The binder covers a patch on the 17 kDa surface antigen of Rickettsia bellii where a helix lies beside strands and a loop, mixing exposed hydrophobic side chains with charged ones. It is an antibody Fv, numbered sequentially along each chain. All structures and binding outcomes here are predictions, with no affinity measurements behind them.

Target: CQGPGGMNKQGSGTLIGGTAGALLGSQFGGGTGRLAAVGAGALLGAILGNQIGAGMDEQDRKLAELTSQRALEAAPSGSSVQWRNPDNGNYGTVTPSKAYKNNTGQYCREYTQTVVVGGKQQKAYGTACRQPDGQWQVVN

Starting design: VH: QVQLVQSGAEVKKPGASVKVSCKAFGYNIEFGRMHWVRQAPGQGLEWVGWIYPLIDKTKYAQKFQGRVTMTRDTSISTAYMELSRLRSDDTAVYYCARVVVVDDADLMDVWGQGTMVTVSS VL: DIQMTQSPSSVSASVGDRVTIACRASQDISNRLNWYQQRPGKAPQLLIYAASSLQSGVPSRFSGSGSGTDFTLTINSLQPEDFATYYCQQFYSYPWTFGGGTKLEIK

The first candidate combines heavy-chain G26L, Y52R and V100T. Tyr52 rests against target Leu63 and Pro86 and hydrogen-bonds to the Arg84 backbone, while the other two only graze the target. The predicted effect is strongly negative, and no reliable pose emerges. Losing the tyrosine is a plausible cause, though not an isolated one.

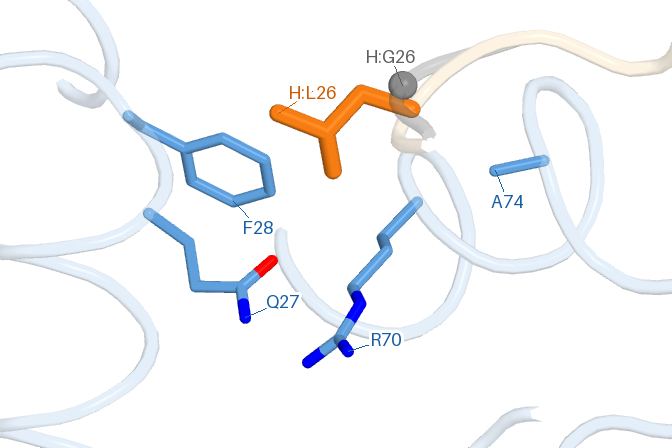
Heavy-chain G26L near target Gln27, Phe28 and Arg70, with the old binder overlaid on the new pose, the old residue gray, the new orange and the target blue. Only one of the repeated predictions is pictured each time, with dashes for its possible hydrogen bonds; the text follows the consensus of the predictions, so the two can differ.

Heavy-chain N28S shortens a residue that brushes target Leu23. Predicted binding is essentially unchanged, so the start remains the running best. The serine meets target Ala20 and contacts appear elsewhere, to no evident benefit.

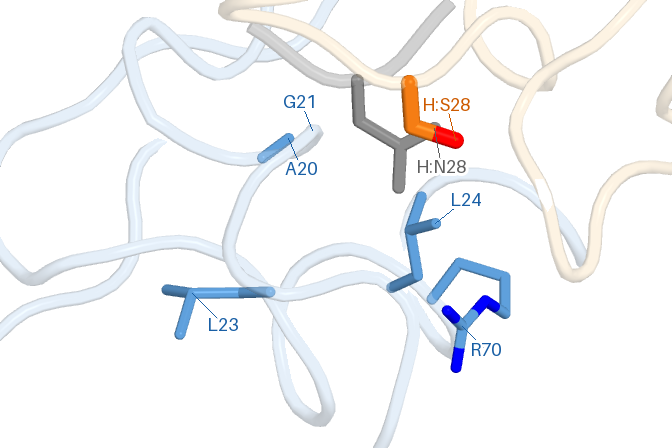
Heavy-chain N28S beside target Ala20 and Leu23.

Heavy-chain N28I, V101S and D106S come with light-chain S53N. Heavy-chain Val101 lies against target Gln82, Arg84 and Tyr91, and heavy-chain Asp106 forms a salt bridge with that arginine; the others make little or no contact. This is a far poorer predicted binder that cannot be placed reliably, perhaps because the serines give up both packing and charge pairing.

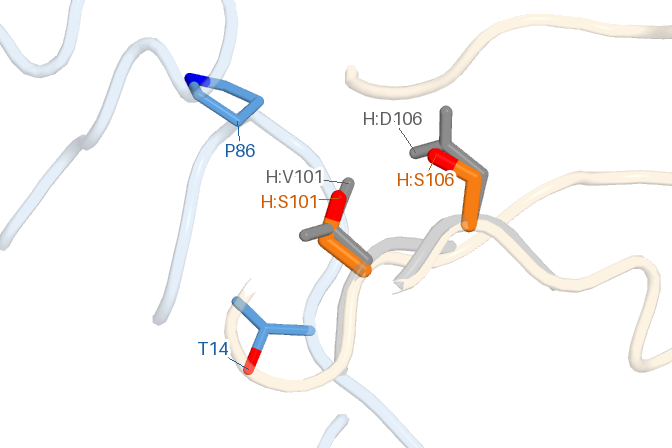
Overlay of heavy-chain V101S and D106S, with target Thr14 and Pro86.

Heavy-chain K57L replaces the lysine that pairs with target Asp87. The predicted effect is strongly negative, leaving the pose uncertain. As the only mutation, it suggests that this salt bridge helps anchor the binder.

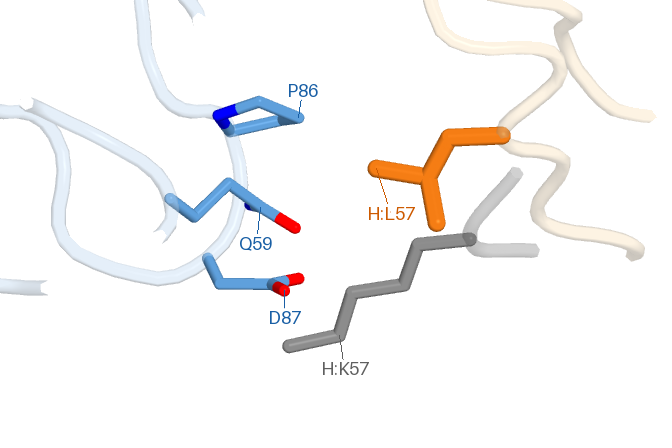
Heavy-chain K57L near target Pro86 and Asp87.

Heavy-chain N28Y puts a ring where asparagine grazes target Leu23. The result is a much poorer predicted binder with no dependable pose. Since serine is tolerated here, tyrosine may be too bulky.

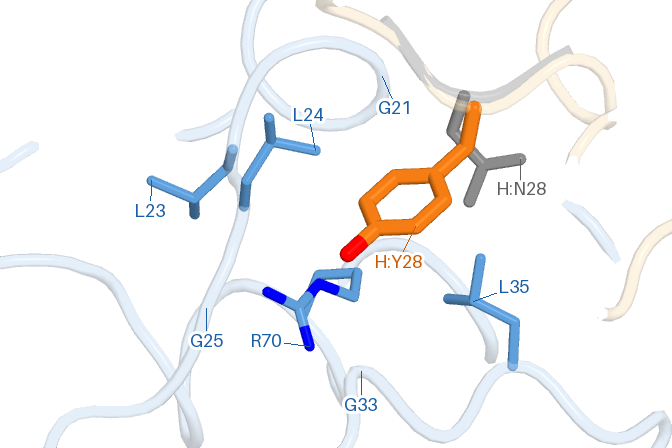
Overlay of heavy-chain N28Y, with target Leu23, Leu24 and Arg70.

Heavy-chain F31Y adds a hydroxyl to the ring lying against target Arg70 and Val81. The predicted effect is about neutral, and the mutation is not kept. In a shifted pose, the ring keeps target Val81 and exchanges Arg70 for Pro4, apparently an even trade.

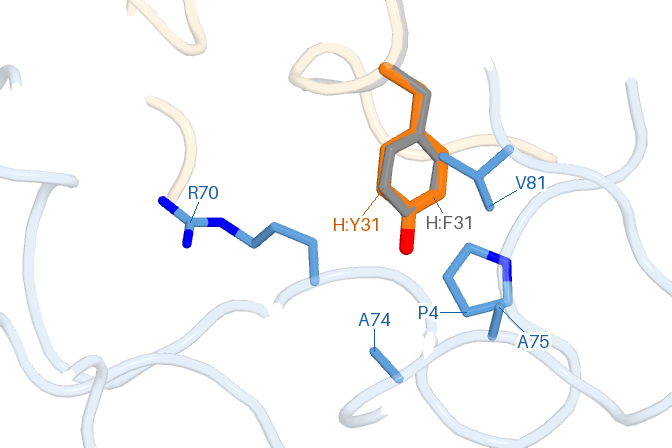
Overlay of heavy-chain F31Y, with target Pro4, Arg70 and Val81.

The next candidate carries heavy-chain N28F, I29S, D104G and D106L. Both aspartates form salt bridges with target Arg84, while the other two residues contribute little direct contact. It is a far poorer predicted binder, without a settled pose. Removing both acids could be responsible, as could another ring at heavy-chain position 28.

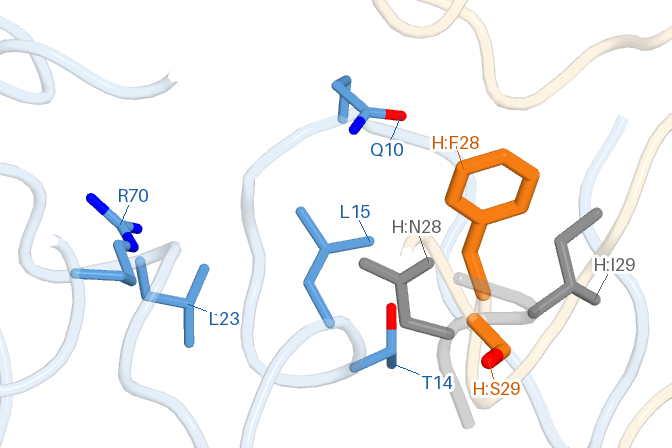
Heavy-chain N28F and I29S near target Leu15, Leu23 and Arg70.

Heavy-chain Y52F, I55Q, K57Q and D106Y change residues that meet, respectively, the target's Arg84 backbone, Leu63, Asp87 and Arg84 side chain. The predicted effect is strongly negative. No trustworthy pose results, plausibly because the new side chains lack the hydroxyl and charges behind the old polar contacts.

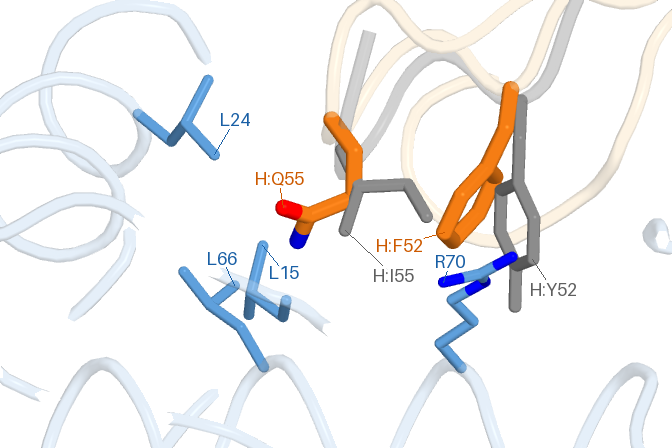
Overlay of heavy-chain Y52F and I55Q, with target Leu66 and Arg70.

Heavy-chain N28L swaps the asparagine skimming target Leu23 for a hydrophobic residue of similar size. The predicted effect is slightly positive, making this the running best. The leucine lightly touches target Leu23 and Ala74, and may suit these nonpolar neighbors without the bulk of a ring.

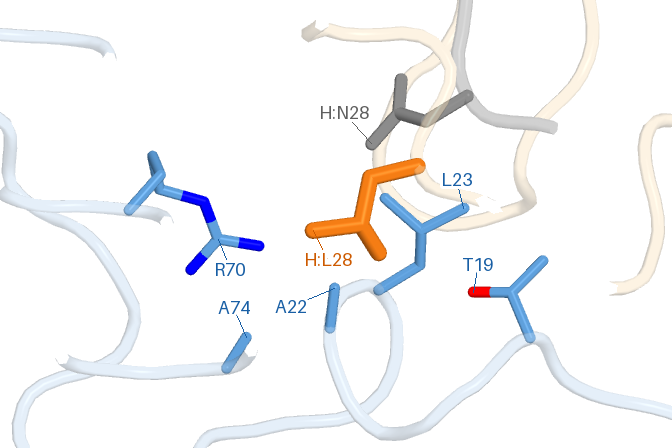
Heavy-chain N28L beside target Leu23, Arg70 and Ala74.

Onto that design go heavy-chain I29T, M34I, V101I and D104G. Ile29 and Met34 have no lasting target contact. The valine lies against target Arg84 and Tyr91, and the aspartate pairs with that arginine. This is a better predicted binder and becomes the running best.

The pose shifts, and heavy-chain Thr29 hydrogen-bonds to target Arg70. Heavy-chain Ile101 keeps its backbone bond to target Gln82 and adds packing there, while the glycine loses the salt bridge but retains backbone bonds to target Arg84 and Tyr91. The new hydrogen bond and fuller packing may outweigh that loss, but no single mutation can be credited.

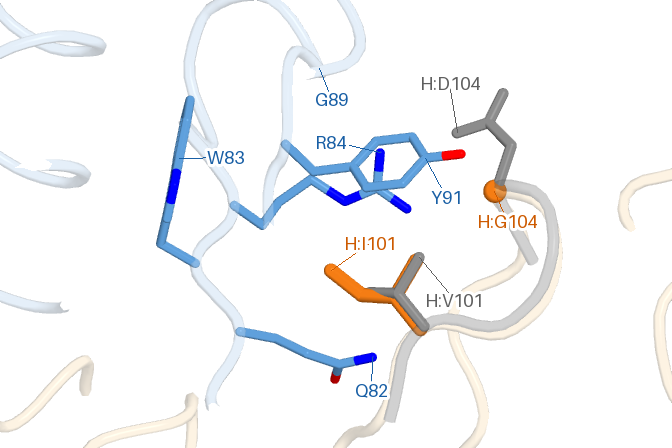
Heavy-chain V101I and D104G with target Gln82, Arg84 and Tyr91.

Heavy-chain L28N, T29L, R33D and A105N follow. The threonine bonds to target Arg70, the arginine sits against like-charged target Arg84, and the other two make glancing contacts. The predicted effect is strongly negative. In a different pose, heavy-chain Asp33 pairs with target Arg84, but heavy-chain Leu29 and Asn105 find no steady partner. Losing the threonine's bond and the earlier leucine may cost more than the salt bridge returns.

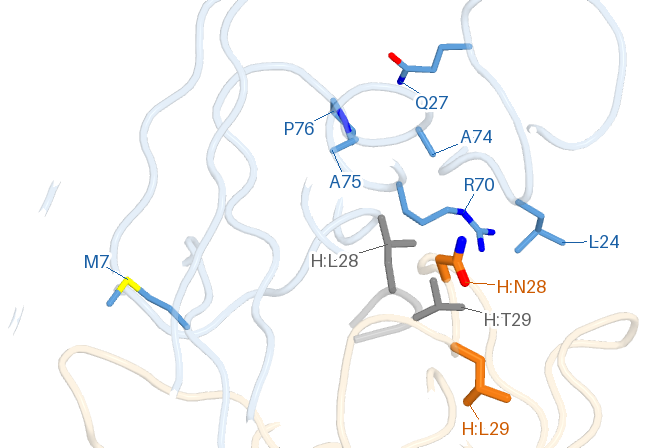
Heavy-chain L28N and T29L near target Leu24, Arg70 and Ala74.

Another candidate joins heavy-chain G32N and R33E with light-chain F91Y. Of the old residues, only the arginine steadily touches the target, at Arg84. The predicted effect is positive, and all three mutations enter the running best.

Heavy-chain Asn32 now hydrogen-bonds to target Gln82, and heavy-chain Glu33 forms a salt bridge with target Arg84; the light-chain tyrosine makes no steady contact. The pose shifts, bringing heavy-chain Tyr27 onto target Pro76 and heavy-chain Leu28 onto target Arg70 and Val81, while packing against target Leu63 and a backbone bond to Arg84 are lost. Turning repulsion into attraction probably helps, although the preceding candidate shows that an acid here is no guarantee.

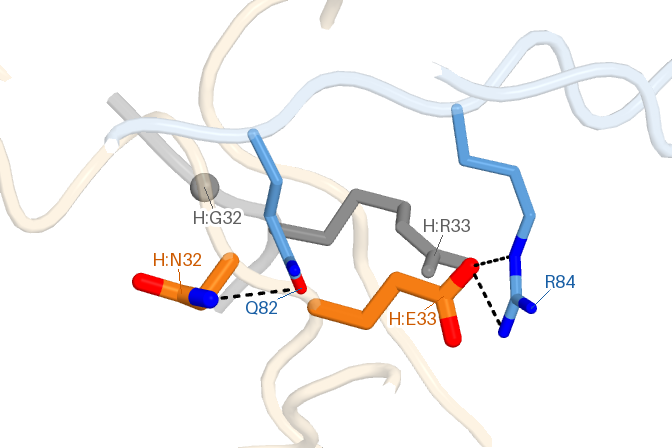
Heavy-chain R33E and G32N with target Gln82 and Arg84.

Heavy-chain K57L is tried on this new background, where the lysine touches target Pro86 and pairs with Asp87. It gives a far poorer predicted binder. Leucine keeps the proline contact without the salt bridge, and heavy-chain Tyr27 and Leu28 lose some packing. Both tests of this mutation point to a need for the charge.

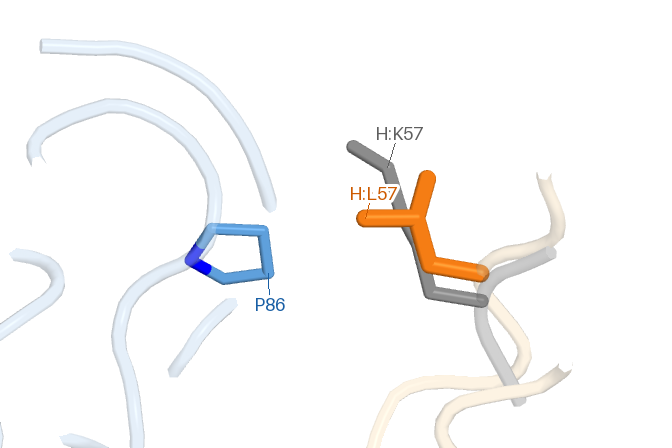
Overlay of heavy-chain K57L, with target Pro86.

Heavy-chain E30K, F31M, Y52D and V99T come together. The glutamate pairs with target Arg70, the phenylalanine covers the helix and target Val81, the tyrosine meets target Arg84 and Pro86, and the valine is peripheral. The predicted effect is strongly negative, with no reliable placement. Charge repulsion and the loss of two rings are both reasonable suspects.

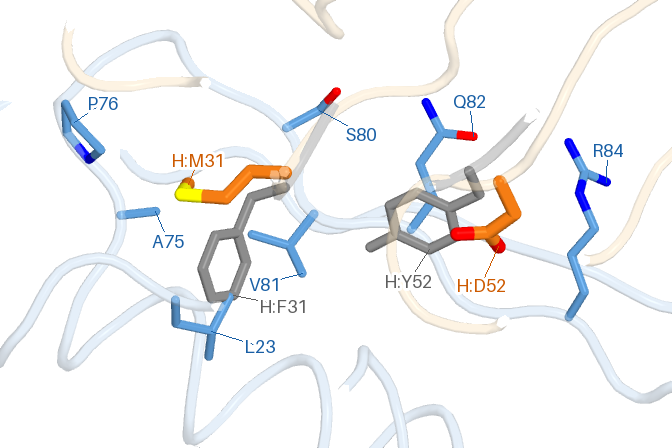
Overlay of heavy-chain F31M and Y52D, with target Val81, Gln82 and Arg84.

Heavy-chain L28D, G104D and D106H are combined with light-chain Y92G. The leucine nestles among target Arg70, Ala74, Ala75 and Val81, the glycine's backbone bonds to target Tyr91, and the aspartate pairs with target Arg84; the light-chain tyrosine has no steady partner. This is a much poorer predicted binder. The shifted pose gains contacts at the target's N-terminus, but heavy-chain Asp28 keeps only target Val81, and heavy-chain His106 makes no salt bridge. The new contacts seem a poor substitute.

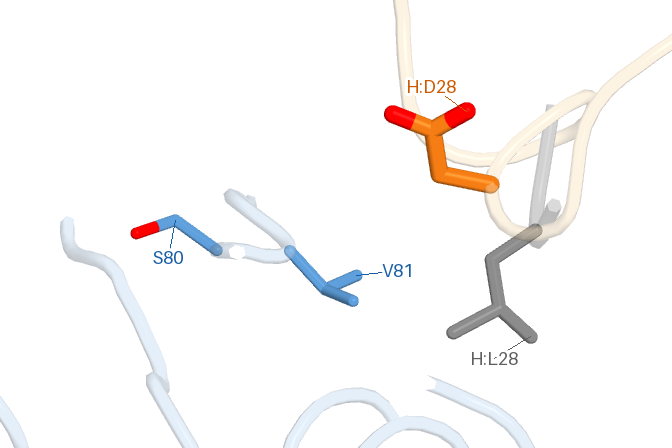
Overlay of heavy-chain L28D, with target Ser80 and Val81.

Heavy-chain W50M, Y52W, K57R and I101L alter three residues around target Pro86 and one lying across target Gln82, Arg84 and Tyr91. The predicted effect is strongly negative, and the pose is unresolved. Charge and hydrophobic character are broadly conserved, so side-chain shape may matter.

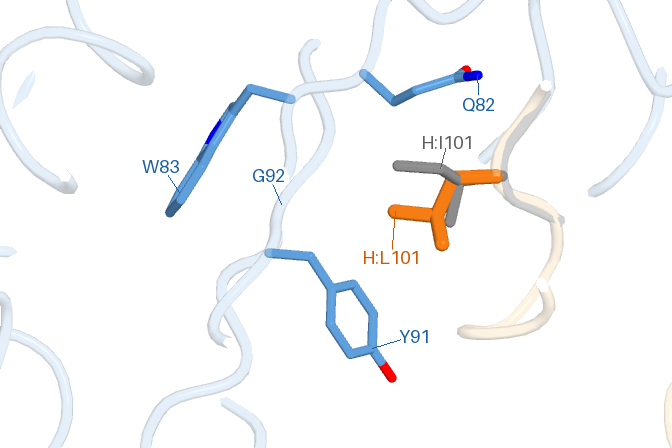
Overlay of heavy-chain I101L, with target Gln82, Trp83 and Tyr91.

Heavy-chain Y27G, Y52V, I55V and K57I replace a ring against target Pro76 and three residues around target Pro86, including the partner of Asp87. The candidate is a far poorer predicted binder, lacking a credible pose. The missing lysine fits earlier results, though the lost rings may also contribute.

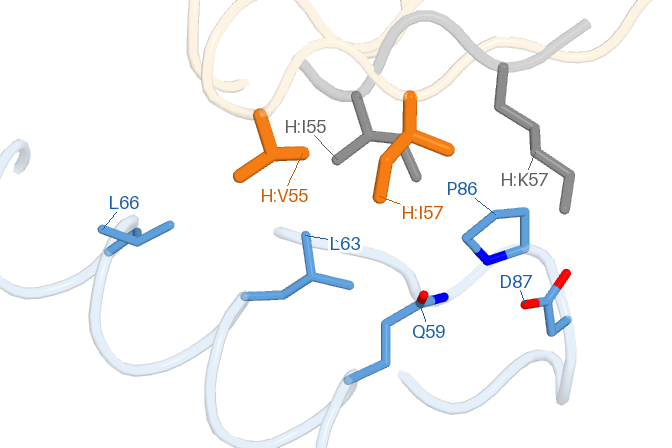
Heavy-chain K57I and I55V near target Leu63, Pro86 and Asp87.

The best design overall is a far better predicted binder than the start and has a confidently modelled interface. It carries heavy-chain N28L, I29T, G32N, R33E, M34I, V101I and D104G, plus light-chain F91Y.

Final design: VH: QVQLVQSGAEVKKPGASVKVSCKAFGYLTEFNEIHWVRQAPGQGLEWVGWIYPLIDKTKYAQKFQGRVTMTRDTSISTAYMELSRLRSDDTAVYYCARVVIVDGADLMDVWGQGTMVTVSS VL: DIQMTQSPSSVSASVGDRVTIACRASQDISNRLNWYQQRPGKAPQLLIYAASSLQSGVPSRFSGSGSGTDFTLTINSLQPEDFATYYCQQYYSYPWTFGGGTKLEIK

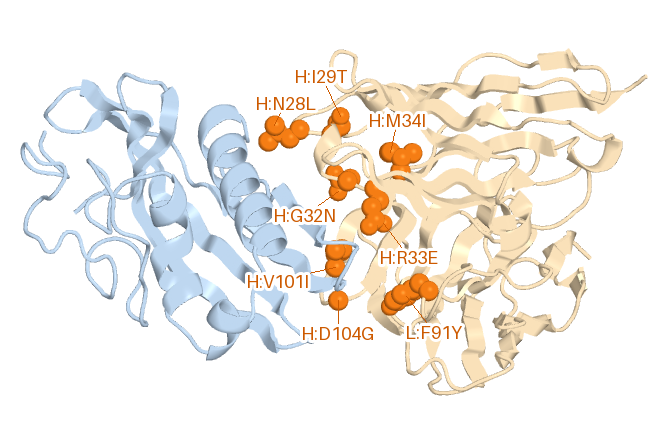
The whole final complex, with the target pale blue, the binder pale orange and side chains that differ from the start as orange spheres.

The predictions favor a heavy-chain interface that answers the target's charges: Lys57 for target Asp87, Glu30 for target Arg70, and Glu33 and Asp106 for target Arg84. The lysine has the firmest support, since it is the only one tested alone. An acid at heavy-chain position 104 appears dispensable, as glycine serves there in the best design.

Around those pairs, the models favor fitted hydrophobic side chains: heavy-chain Leu28 and Phe31 against the helix and target Val81, heavy-chain Trp50, Tyr52 and Ile55 around target Pro86, and heavy-chain Ile101 across the strands. Heavy-chain Asn32 and Tyr52 supply hydrogen bonds to target Gln82 and the Arg84 backbone.

The predictions argue against removing the charge at heavy-chain position 57 or placing an aromatic ring at 28. Every candidate that replaces heavy-chain Tyr52 or Asp106 is also a far poorer predicted binder, though always alongside other mutations. Extra contacts near the target's N-terminus come with no predicted gain.